Target, a DUF393 domain-containing protein from Gammaproteobacteria: MDKKKLFYDGACPLCNAEVSQLKKHADDNLEFINVHDMCVAESQIKALLRELHYENANGDVLKGLDANVAAWQHTRWGILWEWLRWPVIKPVADSIYNAWADRRFKRLYPDR

Starting antibody Fv: VH: EVQLVESGGGLVQPKGSLKLSCAASGFTLTFLYQNWVRQAPGKGLEWVARILGKDDDYVTYYADSVKDRFTISRDDSQSMLYLQMNNLKTEDTAMYYCVRDDPVYWGQGTSVTVSS VL: DIQMTQSPASLSASVGETVTITCRASGNVGIYVAWFQQKQGKSPQLLVYNANSLKDGVPSRFSGSGSGTQYSLKINSLQPEDFGSYYCQHIGDTTDTFGGGTKLEIK

Backbone model:
Amino acid sequence: MDKKKLFYDGACPLCNAEVSQLKKHADDNLEFINVHDMCVAESQIKALLRELHYENANGDVLKGLDANVAAWQHTRWGILWEWLRWPVIKPVADSIYNAWADRRFKRLYPDR
Amino acid sequence: EVQLVESGGGLVQPKGSLKLSCAASGFTLTFLYQNWVRQAPGKGLEWVARILGKDDDYVTYYADSVKDRFTISRDDSQSMLYLQMNNLKTEDTAMYYCVRDDPVYWGQGTSVTVSS
Amino acid sequence: DIQMTQSPASLSASVGETVTITCRASGNVGIYVAWFQQKQGKSPQLLVYNANSLKDGVPSRFSGSGSGTQYSLKINSLQPEDFGSYYCQHIGDTTDTFGGGTKLEIK
Repeated sequence: MDKKKLFYDGACPLCNAEVSQLKKHADDNLEFINVHDMCVAESQIKALLRELHYENANGDVLKGLDANVAAWQHTRWGILWEWLRWPVIKPVADSIYNAWADRRFKRLYPDR
Repeated sequence: EVQLVESGGGLVQPKGSLKLSCAASGFTLTFLYQNWVRQAPGKGLEWVARILGKDDDYVTYYADSVKDRFTISRDDSQSMLYLQMNNLKTEDTAMYYCVRDDPVYWGQGTSVTVSS
Repeated sequence: DIQMTQSPASLSASVGETVTITCRASGNVGIYVAWFQQKQGKSPQLLVYNANSLKDGVPSRFSGSGSGTQYSLKINSLQPEDFGSYYCQHIGDTTDTFGGGTKLEIK
């Protein structure tokens, strides 16, 4: 059976701290893939490093905060993350996450 | 378990056509790139073609030696990769491998011989 | 397109020796270089990815290094199973390029 997959930036300390908690508490249906361990083209690596990617069993890909919330659904604390997807909150939460992700990417990878 | 199985090779005359297939099992990563690589007998590896993933609209790229003669395509719903080879030449004689980017897996290859 | 010039084309060495294979790129390829081993009659197998990262399961006597245009694969303390052909690869955004290969033979 194909597992869902979370693609994360293993060189990002905050990202690793979060992924460490996910690895500890997530069910067996989530596979963790460190983007720095992938053997793929530069443009593909850059896209994967800019934001989280989550692939479900059908091959559909969620990105950014959607990917983050989906990953946490594999834990008993998934409900705590669902508020970020409520209609009034979602646009604001996505904006804050995307701003943070962009600043994080530029800080960690200034030559890119 | 990831497996890549090539098929469709054989003996074909110059200017003939042949379609290679690669069946993948054990993963569903639609955003990964897929490639064909060939190796002429006793020679080194030569990249032939690449098809990008769903997020990149399945854009294709080719080595200059096969451009306009070969067409790469994929069917993600059936986990298949294809290489349509037209106007074959004797220098196209090689073992053809299906190769997927990360994780990097190679098939066992399918042999194509172009000879009169 | 990037050209990968691999040297030497052929190398003879004894078990226990240390050997180095090099690849020079015609332009800056960053970390996007991989190294493969191919034994006779078999498909190539990944050894090193992203220039210097060792694939899980590959013995630690293999190491990759380099940046920019100059890359090397080093094999310390050769074992009998290490003889075969070695290839470098640049994984580009549009095209890929393999080096010409190095045949590593028992002396």

The site had two parts. Heavy-chain CDR-H1 lay against target F7, L48 and E55, while CDR-H2 formed salt bridges with target D60 and K63. Alongside, CDR-H3 and the light chain held the target stretch from H36 to S43, which included the largely hydrophobic loop from M38 to A41.

Residues are numbered sequentially along each chain. All structures and binding effects here were predicted by computation, and none was measured. Each step began from the best design so far, called the template.

## Step 1: Heavy-chain L29I, L32N and Y33T

Heavy-chain L29 rested on target K5, F7 and E55, L32 grazed target M38, V40 and Q44, and Y33 leaned on target Q44. With the three mutations, predicted affinity was lower. The variant could not be placed reliably, so no contacts explained the loss.

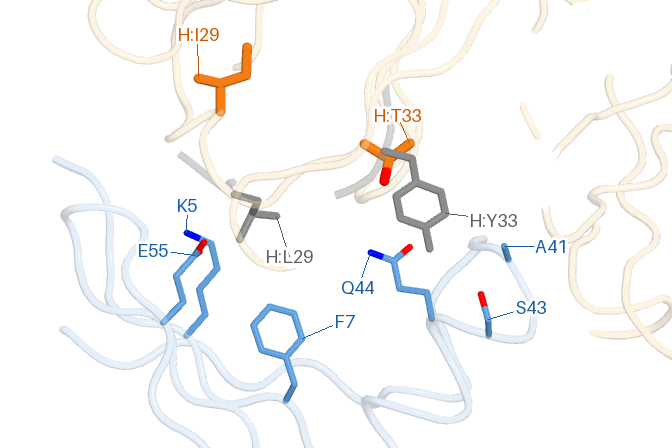
Heavy-chain Y33T and L29I overlaid on the template's pose, with old side chains gray, new ones orange and target residues, including F7, Q44 and E55, blue. Here and below, any dashes link polar atoms that lie close in one sampled model; the text goes by what most predictions agree on, which may be fewer bonds.

## Step 2: Heavy-chain F31P, L32K and D102T

Heavy-chain F31 lay against target F7 and L48, its backbone hydrogen-bonded to target Q44. Heavy-chain L32 made only glancing contact, and D102 met target M38 and the C39 backbone. The modelled interaction got weaker, leaving no dependable pose. Losing the aromatic ring or putting lysine near a hydrophobic loop could each have contributed.

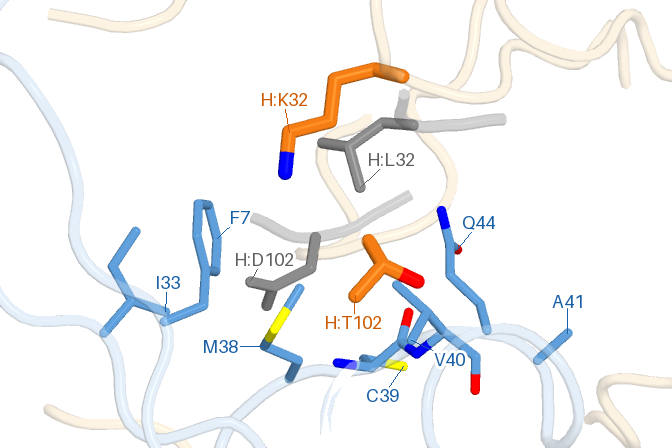
Heavy-chain D102T and L32K overlaid on the template's pose near target M38, C39, V40 and Q44.

## Step 3: Heavy-chain P103S

Heavy-chain P103, in CDR-H3, had no persistent contact with the target. Serine was predicted to be beneficial and entered the template. It made no lasting contact either, and heavy-chain D102 lost its hold on target M38 and C39. The contacts did not explain the gain, though removing proline may have let the loop relax.

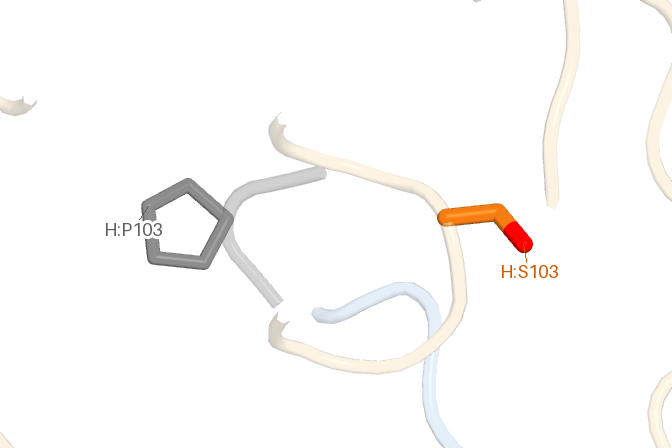
Heavy-chain P103S, with the old binder overlaid on the new pose and no target residue close enough to draw.

## Step 4: Light-chain Y32F

This mutation removed just the hydroxyl from a CDR-L1 ring that sat against target A41 and E42. It was predicted to be severely damaging, and the binding orientation became uncertain. That suggested a polar role for the hydroxyl, although no hydrogen bond from it to the target had been evident.

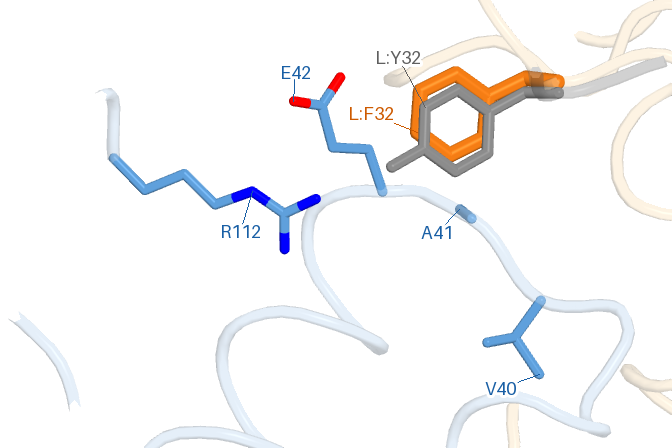
Light-chain Y32F overlaid on the template's pose beside target V40, A41, E42 and R112.

## Step 5: Light-chain Y49Q

Light-chain Y49, a framework residue, covered target D37 and C39 and hydrogen-bonded to the D37 backbone. Predicted affinity was much lower with glutamine, and no reliable pose emerged. Glutamine can form hydrogen bonds, but it probably could not replace the ring's broad, rigid surface.

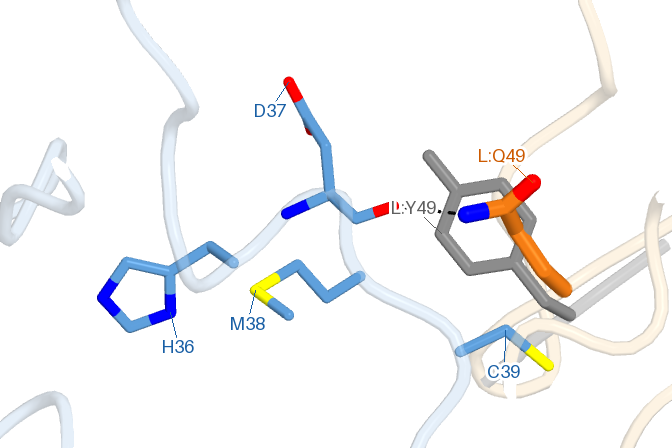
Light-chain Y49Q beside target H36, D37, M38 and C39.

## Step 6: Heavy-chain T30S and Y33E, light-chain D93A

Heavy-chain T30 touched target G59, while Y33 contacted target A41 and Q44 and hydrogen-bonded to S43. Light-chain D93 bonded to the target's E42 and S43 backbone and the S43 side chain. The modelled interaction got far weaker, with no trustworthy placement. Removing polar partners from the start of this target helix was a plausible cause, but the mutations were not separated.

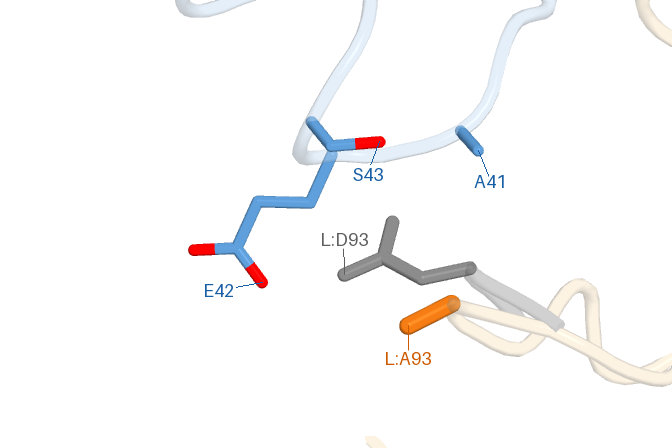
Light-chain D93A overlaid on the template's pose at target A41, E42 and S43.

## Step 7: Heavy-chain L29K, F31L and D102G

Heavy-chain L29 lay on target F7 and E55, F31 sat among target F7, L48 and V61, and D102 met target V40 and the A41 backbone. The combination was predicted to be advantageous and became the template.

Heavy-chain K29 now ran along target K5, F7 and I33, while G102 only brushed the target loop. Heavy-chain L31 kept the ring's hydrophobic partners and added backbone hydrogen bonds to target Q44 and E55. Heavy-chain T30 also gained bonds to E55. Smaller side chains may have let CDR-H1 settle against that target strand, though no single mutation could be credited.

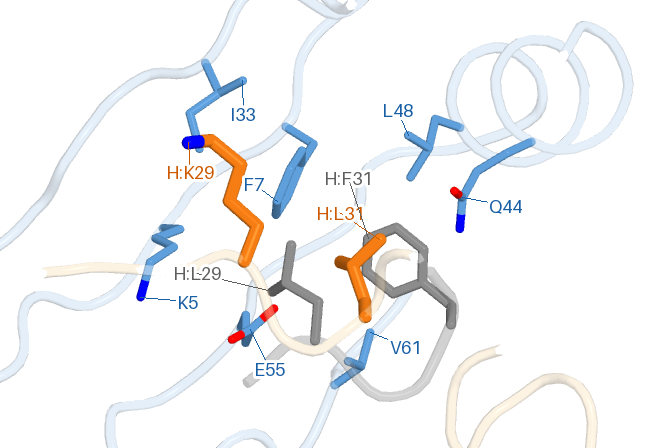
Heavy-chain F31L and L29K among target K5, F7, I33, L48, E55 and V61.

## Step 8: Heavy-chain F27W and L32N, light-chain Y32F

Heavy-chain F27 scarcely reached target D2, whereas heavy-chain L32 now nestled against target M38, V40 and Q44. Light-chain Y32 still met target A41 and E42. This set was predicted to be strongly deleterious and gave no clear pose. Given step 4, light-chain Y32F might have sufficed, so little could be learned about the other two.

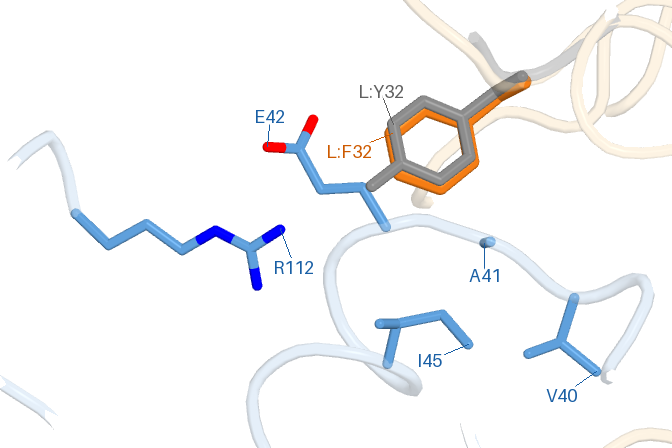
Light-chain Y32F from the triple variant, overlaid on the template's pose near target A41, E42 and I45.

## Step 9: Light-chain Y32F

The tyrosine against target A41 and E42 was now mutated alone in the current template. Predicted affinity was again far lower, and the pose was again undefined. The apparent need for the hydroxyl had survived the heavy-chain changes of step 7.

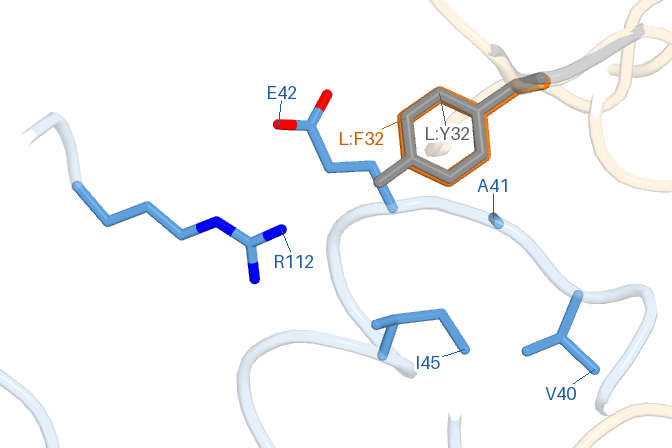
Light-chain Y32F overlaid on the template's pose near target A41, E42, I45 and R112.

## Step 10: Heavy-chain L31R, light-chain A34F and D93N

Heavy-chain L31 occupied the patch formed by target F7, L48 and V61. Light-chain A34 skimmed target C39, and D93 hydrogen-bonded to target E42 and S43. The modelled interaction became much weaker, with no credible arrangement of the complex. Charge in a hydrophobic patch, crowding by phenylalanine and loss of the carboxylate were all possible reasons.

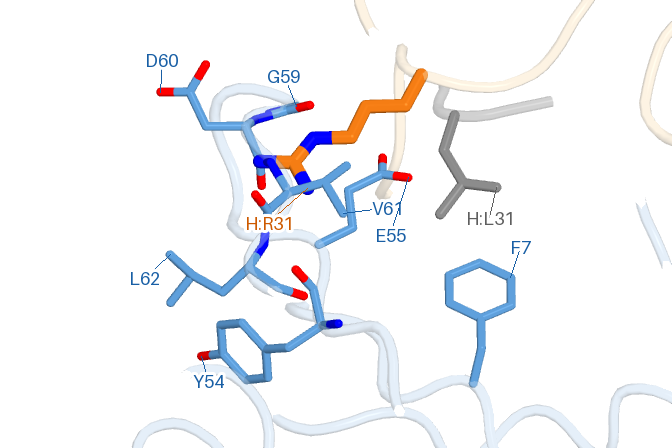
Heavy-chain L31R overlaid on the template's pose near target F7, E55 and V61.

## Step 11: Heavy-chain T30K, L31P and D55F

Heavy-chain T30 and L31 both hydrogen-bonded to target E55, and heavy-chain D55 paired with target K63. Together the mutations were predicted to be highly damaging. There was no reliable pose to inspect, but proline lacks a backbone NH and phenylalanine cannot form a salt bridge, so several polar links may have failed together.

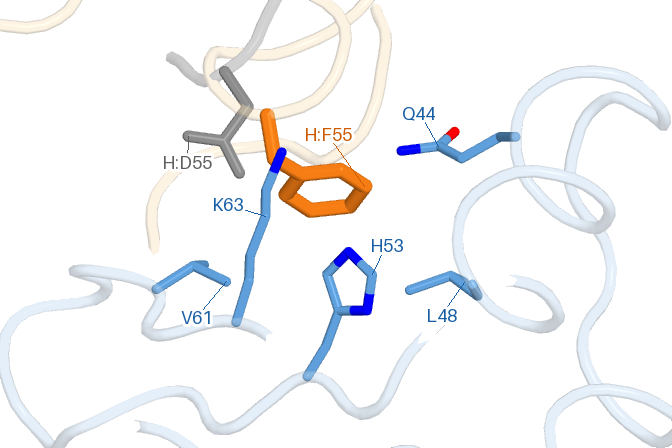
Heavy-chain D55F near target H53, V61 and K63.

## Step 12: Heavy-chain K29I

Heavy-chain K29 lay across target K5, F7 and I33. Isoleucine was predicted to be neutral, and the template kept lysine. The new side chain still touched target F7 and I33, while heavy-chain F27 picked up target K5 and E31. The positive charge therefore seemed dispensable.

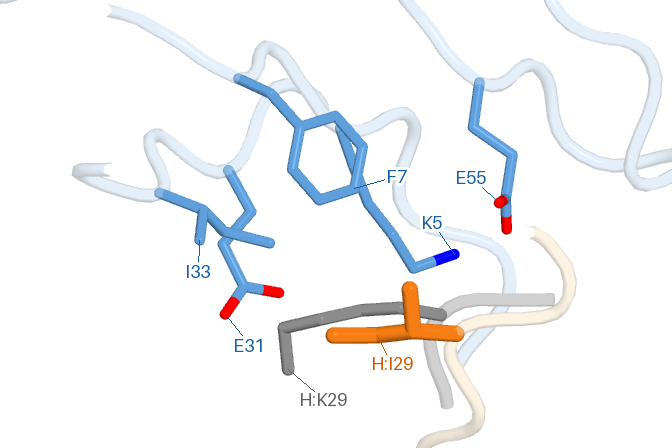
Heavy-chain K29I beside target K5, F7, E31 and I33.

## Step 13: Heavy-chain F27P, L32I and G102F

Heavy-chain F27 was just within reach of target D2, as G102 was of target C39 and V40. Heavy-chain L32 pressed on target M38, V40 and Q44. The variant's predicted affinity was far lower.

Heavy-chain P27 met target D2, and F102 reached target F7, M38 and V40. However, heavy-chain I32 disengaged, and a backbone hydrogen bond that heavy-chain S103 had by then formed with target C39 disappeared. The new ring may have won its contacts by displacing more useful ones.

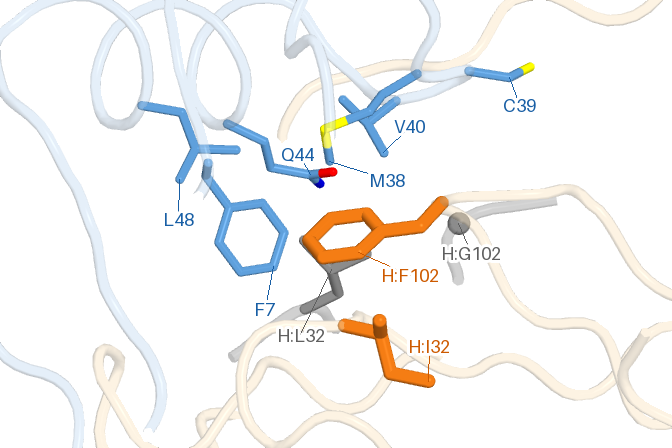
Heavy-chain G102F and L32I among target F7, M38, C39, V40 and Q44.

## Step 14: Heavy-chain G26K, G53S and V104A

Neither heavy-chain glycine engaged the target consistently, and V104 only grazed target C39. The modelled interaction got stronger, and all three mutations joined the template.

The new residues did little directly. Heavy-chain K26 brushed target M1, D2 and K5, S53 found no regular partner, and A104 remained marginal. Nearby, heavy-chain T28 gained contact with target F7, while K29 left target F7 and I33 for A57 and bonded through its backbone to target E55. The benefit may thus have come from reseating CDR-H1.

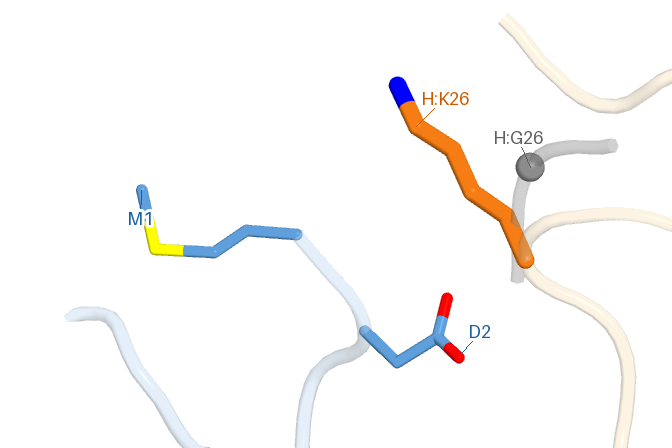
Heavy-chain G26K near target M1 and D2.

## Step 15: Light-chain V29A

Light-chain V29, in CDR-L1, had no sustained target contact. Alanine was predicted to be tolerated, with no clear gain, and was not carried forward. It too stayed off the target. A close approach of like charges between light-chain D93 and target E42 disappeared without evident benefit.

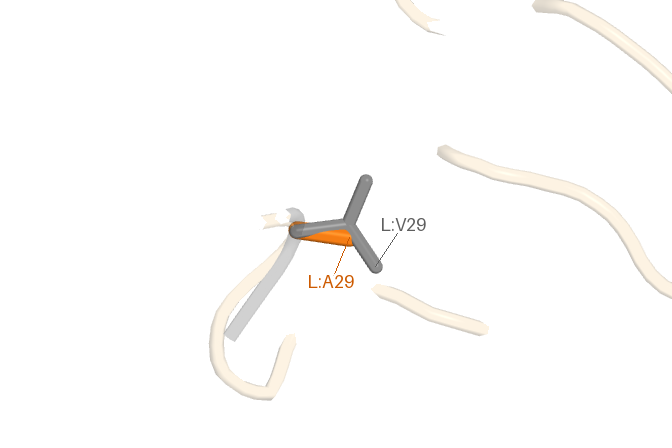
Light-chain V29A, with no target residue near enough to show.

## Step 16: Heavy-chain L31S, light-chain G92R and D93N

Heavy-chain L31 was now surrounded by target F7, L48, H53 and V61. Light-chain G92 lightly touched target A41, and D93 held target E42 and S43. These mutations were predicted to be very deleterious, and the pose was unresolved. Serine probably left the hydrophobic patch uncovered, but either light-chain change could also have been responsible.

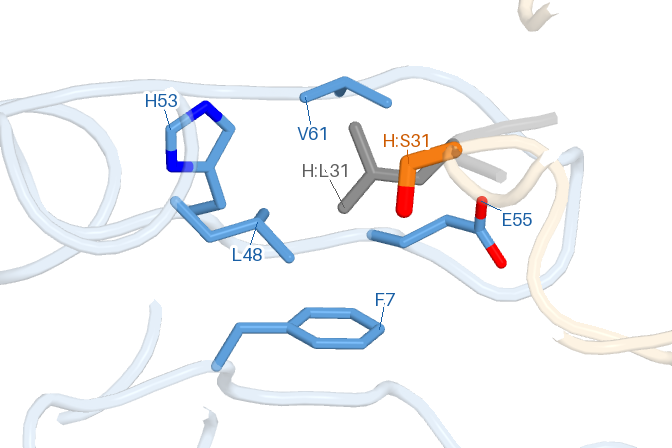
Heavy-chain L31S overlaid on the template's pose among target F7, L48, H53, E55 and V61.

## Step 17: Heavy-chain L31T, G102Y and A104R

Heavy-chain L31 filled the same patch, its backbone bonded to target E55, while heavy-chain G102 and A104 hardly reached the loop around target C39. Predicted affinity was lower, and the template stood.

Heavy-chain T31 kept the backbone bond and target V61 but lost target F7, L48 and H53. Heavy-chain Y102 and R104 both hydrogen-bonded to the target C39 backbone, whereas heavy-chain T28 and K29 released target F7 and E55, respectively. The added CDR-H3 contacts apparently did not make up for a looser CDR-H1.

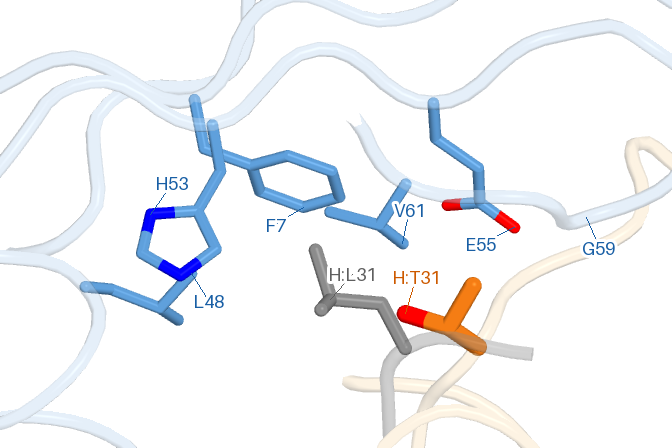
Heavy-chain L31T with target F7, L48, H53, E55, G59 and V61.

## The resulting design

The best design overall came from step 14: VH: EVQLVESGGGLVQPKGSLKLSCAASKFTKTLLYQNWVRQAPGKGLEWVARILSKDDDYVTYYADSVKDRFTISRDDSQSMLYLQMNNLKTEDTAMYYCVRDGSAYWGQGTSVTVSS VL: DIQMTQSPASLSASVGETVTITCRASGNVGIYVAWFQQKQGKSPQLLVYNANSLKDGVPSRFSGSGSGTQYSLKINSLQPEDFGSYYCQHIGDTTDTFGGGTKLEIK

It carried heavy-chain G26K, L29K, F31L, G53S, D102G, P103S and V104A with an unchanged light chain. Its modelled interaction was far stronger than that of the starting Fv, although the interface was predicted with only moderate confidence.

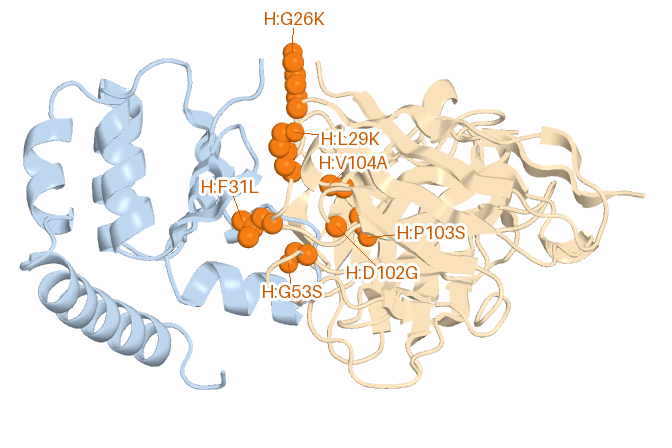
The final complex, with the target pale blue, the binder pale orange and side chains that differ from the start as orange spheres.

## What this target wanted from a binder

The predictions favored a hydrophobic side chain at heavy-chain 31, leucine in the best design, against target F7, L48, H53 and V61. Around it, the backbone of heavy-chain 29 to 31 and the T30 hydroxyl bonded to target E55, heavy-chain L32 and Y33 covered the target loop, and heavy-chain D55 paired with target K63. Variants with proline, polar or charged residues at heavy-chain 31, or any tested replacement of L32 or Y33, had lower predicted affinity, though all carried other mutations.

In CDR-H3, the favored design had small residues at heavy-chain 102 to 104 and a backbone hydrogen bond to target C39. Bulky residues there added contacts but appeared only in variants predicted to bind more weakly.

The clearest evidence, from single mutations, favored keeping the light-chain tyrosines: Y32, with its hydroxyl, by target E42, and Y49 over target D37 and C39. Combined mutations also argued, less directly, against replacing light-chain D93 at target S43. Heavy-chain 29 and light-chain 29 offered some latitude, accepting isoleucine and alanine, respectively, with little predicted change.